# Antibody recognition of a DUF4248 protein

The target was a DUF4248 domain-containing protein from Bacteroidaceae: MFDGLPEKGYICIKTKRTYMENFQIRSYGKSELALCYSPDITESAARRKLMRWIDRKPGLMGAMRAAGYNELSHTFLPLEVKLIVEALGEP

The starting binder was an antibody Fv: VH: QVQLVQSGAEVKKPGSSVKVSCKASGYTFSKSNIHWVRQAPGQGLEWMGIIIPLVDVPYYNQRFKGRVTITADESTSTAYMELSSLRSEDTAVYYCARSNLFDPYLDYWGQGTLVTVSS VL: DIVMTQTPLSLSVTPGQPASISCRSSQSLLYNNGDNYLHWYLQKPGQSPQLLIYKASDRFSGVPDRFSGSGSGTDFTLKISRVEAEDVGVYYCMQLLQYPATFGQGTKLEIK

The site comprised a short target loop, K57 to G59, and helical surfaces bearing D55 and R56, a hydrophobic patch (L60, A63, A66, A67, L79, L83, A87), and the charged K82 and E86. Heavy-chain CDR-H2 and CDR-H3 covered the patch, while light-chain CDR-L1 met D55, R56 and P58. Numbering is sequential along each chain.

All structures and binding effects described here were computed, and none was measured. Each candidate added one mutation to the parent sequence, the best design at that point.

## The heavy-chain loops

Heavy-chain P104L was a keeper, predicted to bind the target better. The proline had only grazed target P58, whereas leucine rested against G59. Glycine leaves its backbone exposed, and the longer side chain probably covered that surface. The mutation entered the parent sequence.

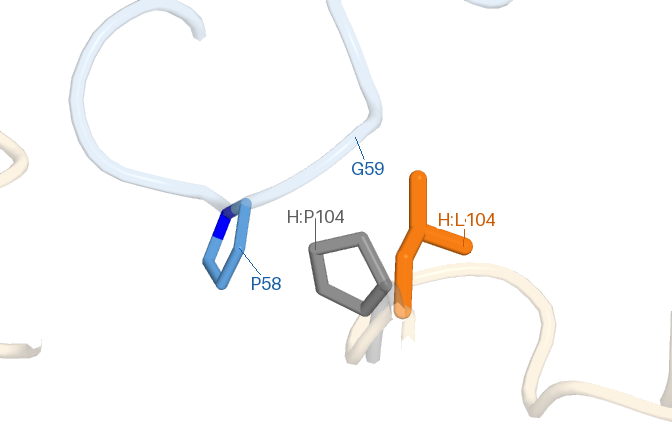
Heavy-chain P104L beside target P58 and G59, with the old side chain gray, the new one orange and target residues blue. Dashes in these pictures mark polar contacts in a single prediction; the discussion ignores those that don't recur across predictions.

With heavy-chain V55Y, predicted affinity worsened sharply. Valine had nestled against target L79, K82 and L83, but the tyrosine candidate could not be placed reliably. The ring may have been too large for that space.

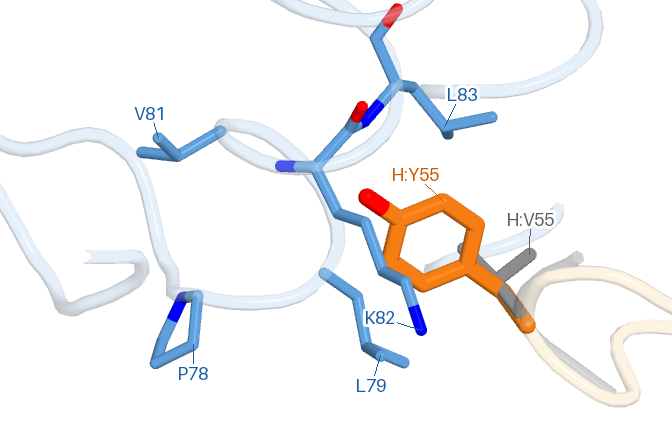
Heavy-chain V55Y laid onto the parent pose, near target L79, K82 and L83.

The heavy-chain V57M candidate was computed to bind much worse. Methionine touched target A66 and A67 as valine had, but nearby heavy-chain V55 lost its contact with target K82. Alanines offer a shallow surface, where a long, flexible side chain may have gained little while disturbing its neighbors.

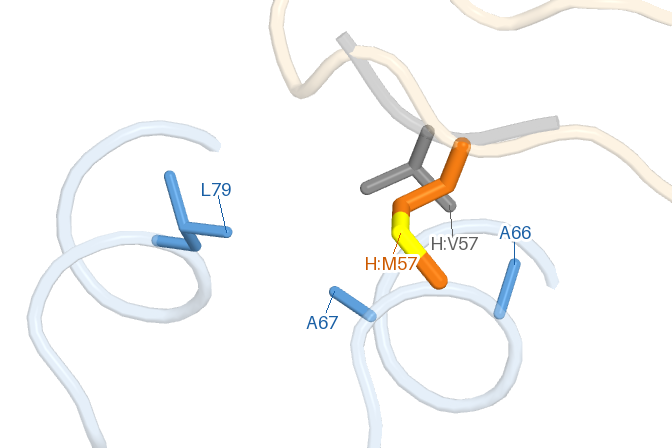
Heavy-chain V57M with target A66, A67 and L79.

When heavy-chain F102R was modeled, it appeared to impair binding severely. Phenylalanine had lain among target K57, L60, E86 and A87, and no dependable binding geometry emerged for arginine. Despite the nearby glutamate, this largely nonpolar setting probably suited a ring better than a charged group.

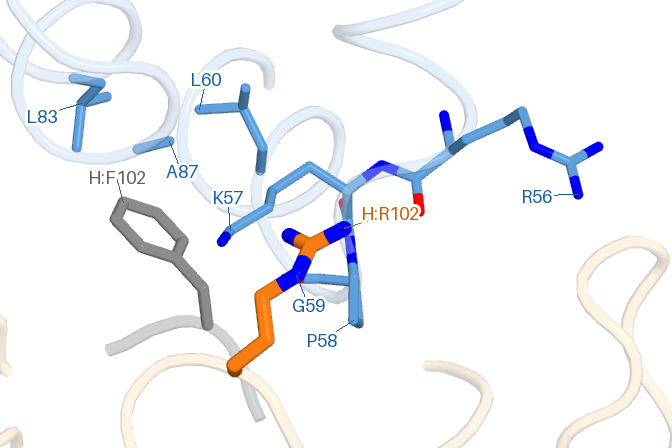
Heavy-chain F102R laid onto the parent pose, among target K57, L60, L83 and A87.

Heavy-chain I52L was unfavorable for predicted binding. Both isomers touched target A63, so the contacts did not explain the loss. Isoleucine, which branches closer to the backbone, may simply have fitted better.

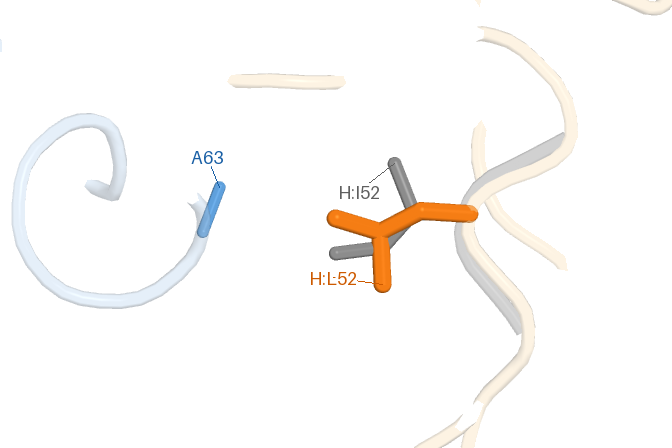
Heavy-chain I52L beside target A63.

## CDR-L1 and the hydrophobic patch

Light-chain N32Y was dropped, as it was predicted to bind worse. Asparagine had hydrogen-bonded to the backbone of target D55 and formed a backbone hydrogen bond with R56. Tyrosine leaned on both residues but made neither bond, and the added packing apparently did not compensate.

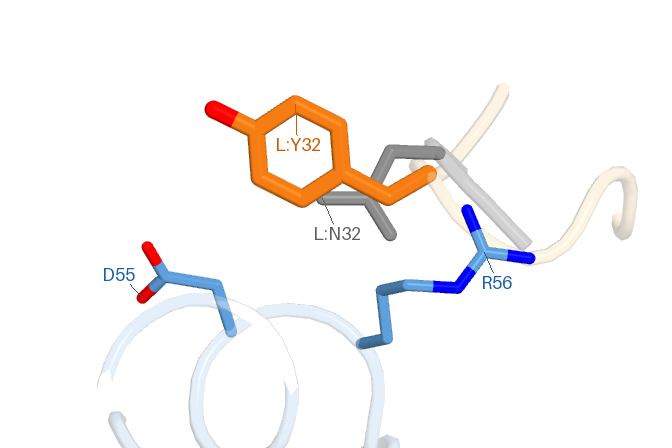
Light-chain N32Y with target D55 and R56.

With light-chain Y31H, predicted affinity improved. Tyrosine had touched target P58 and hydrogen-bonded to the D55 backbone, whereas histidine lay against both R56 and P58. The bond to D55 disappeared, as did the one from light-chain N32, suggesting that the fit of the smaller ring outweighed them. The mutation joined heavy-chain P104L in the parent sequence.

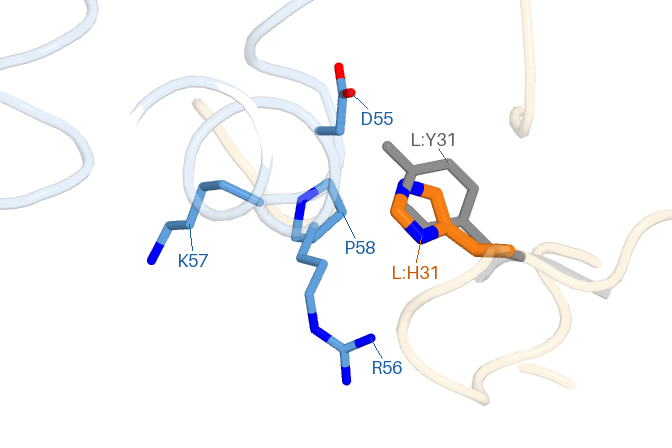
Light-chain Y31H beside target D55, R56, K57 and P58.

The heavy-chain V55I candidate was expected to bind about as well as the parent sequence, which kept its valine. Isoleucine retained the contacts with target L79 and L83 but not K82. The position seemed to tolerate one extra carbon, though not the bulk of tyrosine.

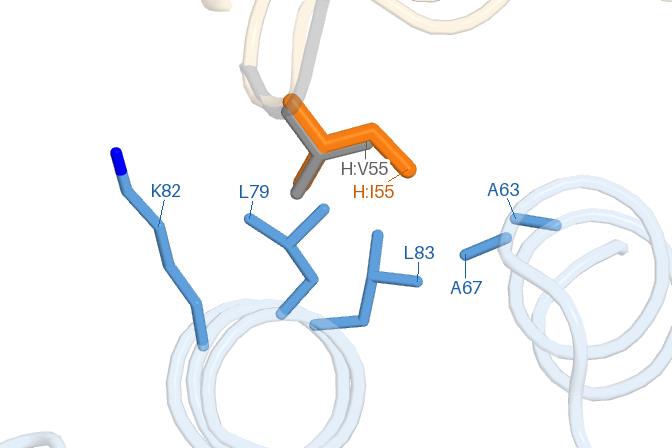
Heavy-chain V55I near target L79, K82 and L83.

Modeled next, light-chain N32D appeared to impair binding. Aspartate preserved the backbone hydrogen bond with target R56 but gained no salt bridge. The unchanged contacts left the loss unexplained, although a carboxylate near target D55 could have been repelled.

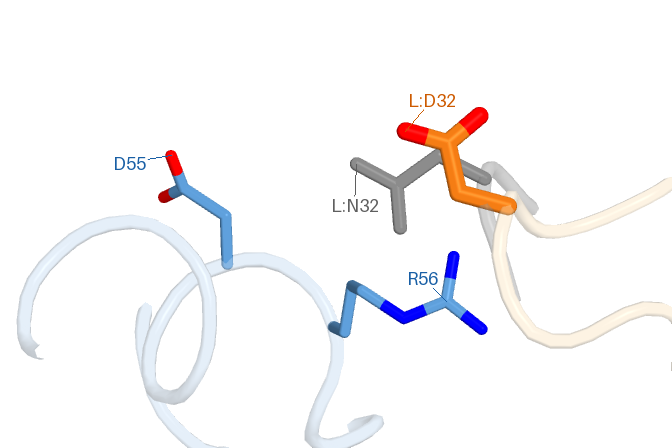
Light-chain N32D with target D55 and R56.

Light-chain H31I was strongly unfavorable for predicted binding. Isoleucine kept the contact with target P58 but lost R56, and heavy-chain V55 parted from target K82. A branched aliphatic group probably could not lie against both arginine and proline as the flat imidazole had.

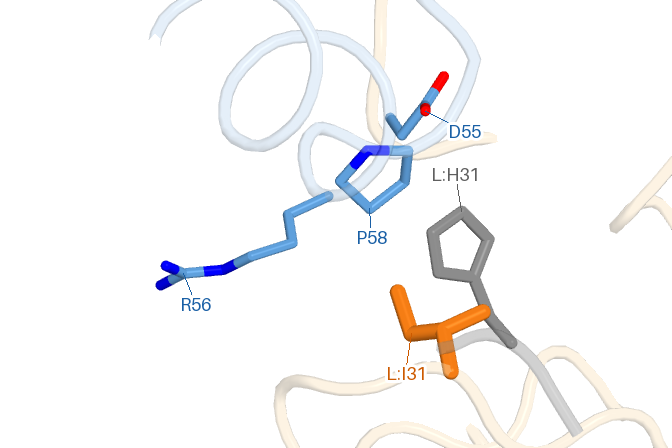
Light-chain H31I near target D55, R56 and P58.

Light-chain N33Y was set aside, with weaker binding predicted. Asparagine had brushed target R56 and P58, while tyrosine only skimmed R56. The larger side chain thus found no new packing, though such faint contacts said little about the cause.

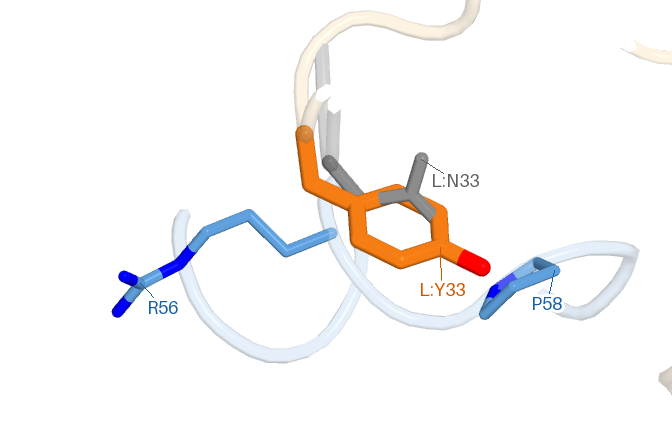
Light-chain N33Y beside target R56 and P58.

With light-chain H31R, computed affinity fell steeply. Arginine formed a salt bridge with target D55 and a hydrogen bond to its backbone, and heavy-chain F102 gained contact with target G59. However, the packing of histidine against R56 and P58 was gone. Exposed salt bridges compete with water, and this one apparently could not replace the ring.

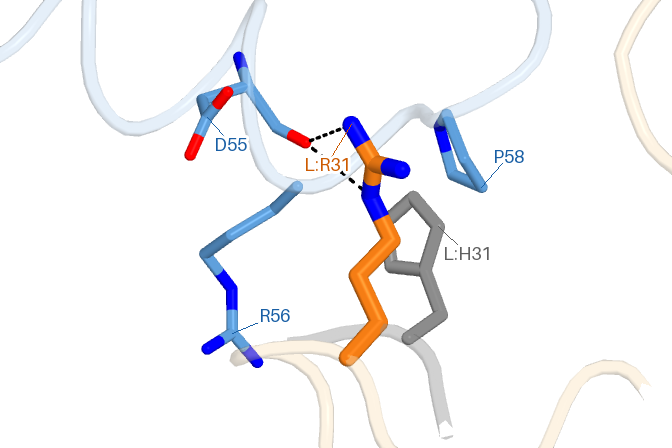
Light-chain H31R with target D55, R56 and P58.

## The helical face and its surroundings

Heavy-chain V57M, now made in the parent sequence carrying light-chain H31, was again predicted to bind worse. Methionine still met target A66 and A67, but heavy-chain V55 lost target K82 and light-chain H31 lost target P58. The longer side chain may have shifted how the whole antibody sat.

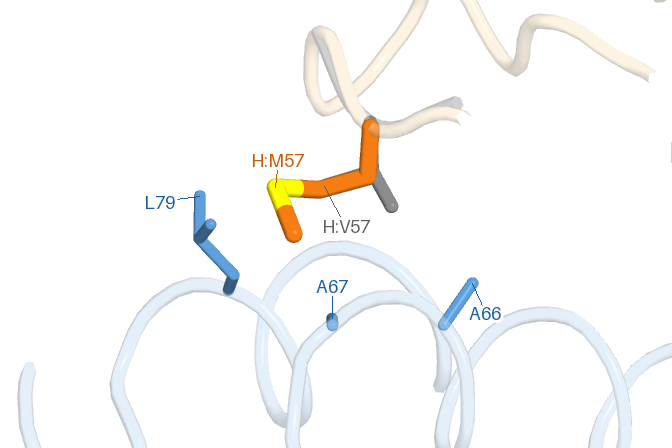
Heavy-chain V57M beside target A66, A67 and L79.

In the model, heavy-chain F102L appeared to weaken binding greatly. Phenylalanine had reached target K57, L60, L83, E86 and A87, of which leucine retained only A87. A new contact between heavy-chain L104 and target P58 did not offset this. Taken with the arginine result, the loss suggested that the site needed the breadth of a ring as well as hydrophobicity.

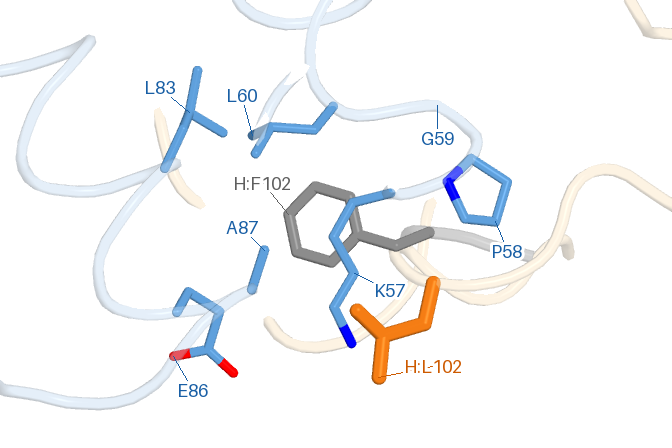
Heavy-chain F102L among target K57, L60, L83, E86 and A87.

Light-chain L38G was favorable for predicted binding and was carried into the parent sequence. Neither residue made lasting contact with the target, but heavy-chain L104 gained packing against target P58. The effect was presumably indirect, with removal of the side chain perhaps letting the neighboring loops settle differently.

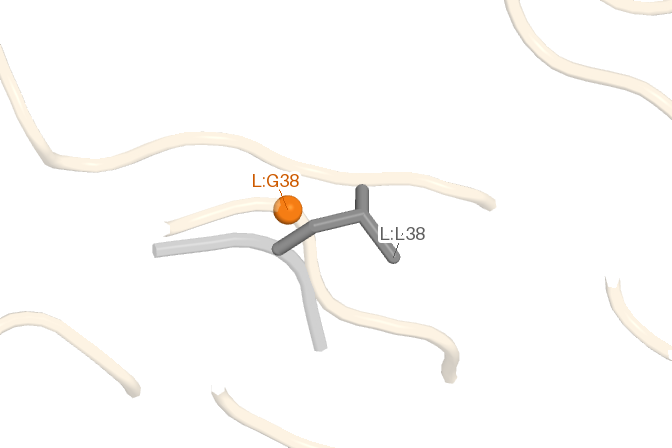
Light-chain L38G, with no target residue close enough to be drawn.

Heavy-chain L54S was dropped, being expected to bind worse. Serine kept the backbone hydrogen bond to target K82 and added a hydrogen bond to E86, but gave up the packing of leucine against both. The carbon stems of lysine and glutamate offer nonpolar surface, and covering them seemed worth more than the new bond.

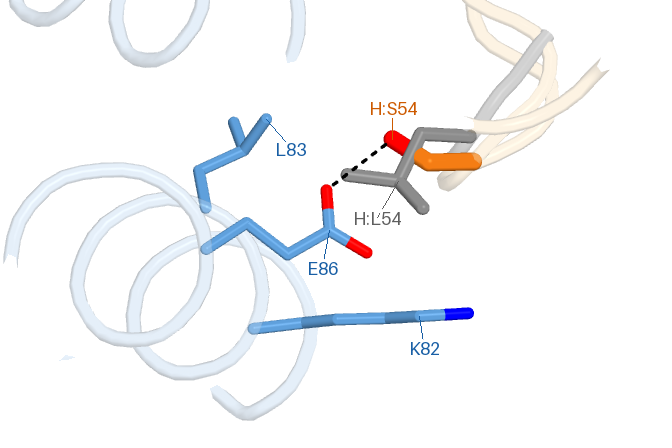
Heavy-chain L54S with target K82, L83 and E86.

With heavy-chain V57F, predicted affinity worsened. Phenylalanine kept the contacts with target A66 and A67 and reached L79, while light-chain Y99 gained contact with target A66. These gains did not explain the result, but, as with methionine, extra bulk may have fitted the shallow surface poorly.

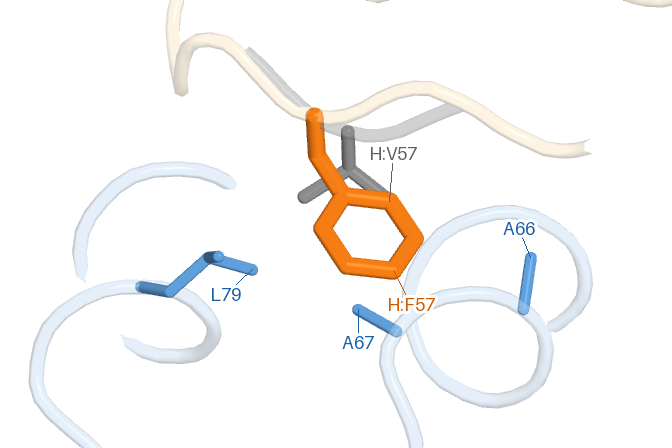
Heavy-chain V57F near target A66, A67 and L79.

## The interface as a whole

The best design combined heavy-chain P104L with light-chain Y31H and L38G, and was predicted to bind far better than the starting antibody, with a confidently modeled interface.

Its sequence was: VH: QVQLVQSGAEVKKPGSSVKVSCKASGYTFSKSNIHWVRQAPGQGLEWMGIIIPLVDVPYYNQRFKGRVTITADESTSTAYMELSSLRSEDTAVYYCARSNLFDLYLDYWGQGTLVTVSS VL: DIVMTQTPLSLSVTPGQPASISCRSSQSLLHNNGDNYGHWYLQKPGQSPQLLIYKASDRFSGVPDRFSGSGSGTDFTLKISRVEAEDVGVYYCMQLLQYPATFGQGTKLEIK

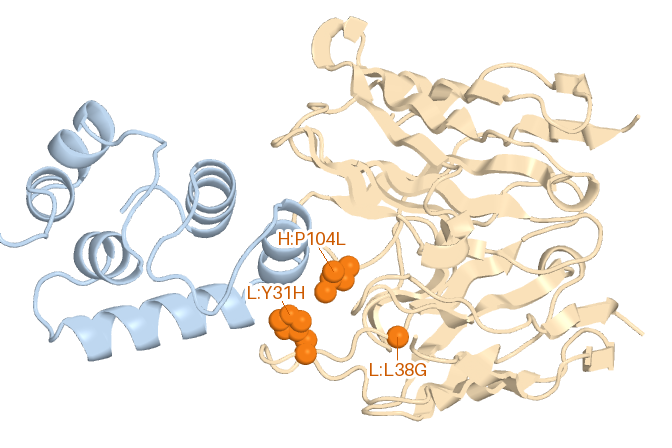
The final complex, with the target pale blue, the binder pale orange and the side chains that differ from the start as orange spheres.

On the hydrophobic patch, the predictions favored a broad aromatic ring at heavy-chain 102 and compact, beta-branched side chains in CDR-H2. These were heavy-chain I52 against target A63, valine or isoleucine at heavy-chain 55 against L79 and L83, and heavy-chain V57 over A66 and A67. Leucine was preferred to serine at heavy-chain 54, across target K82 and E86. Heavy-chain K31 and L101, neither of them varied, also engaged E86, through a salt bridge and packing respectively.

Around the target loop, the predictions favored leucine at heavy-chain 104 against P58 and G59, and the small histidine ring at light-chain 31 against R56 and P58. They also favored keeping asparagine at light-chain 32 and 33, with glycine away from the contact surface at light-chain 38. They disfavored bulky replacements in CDR-H2, loss of the ring at heavy-chain 102 or light-chain 31, and polar bonds gained at the expense of close packing.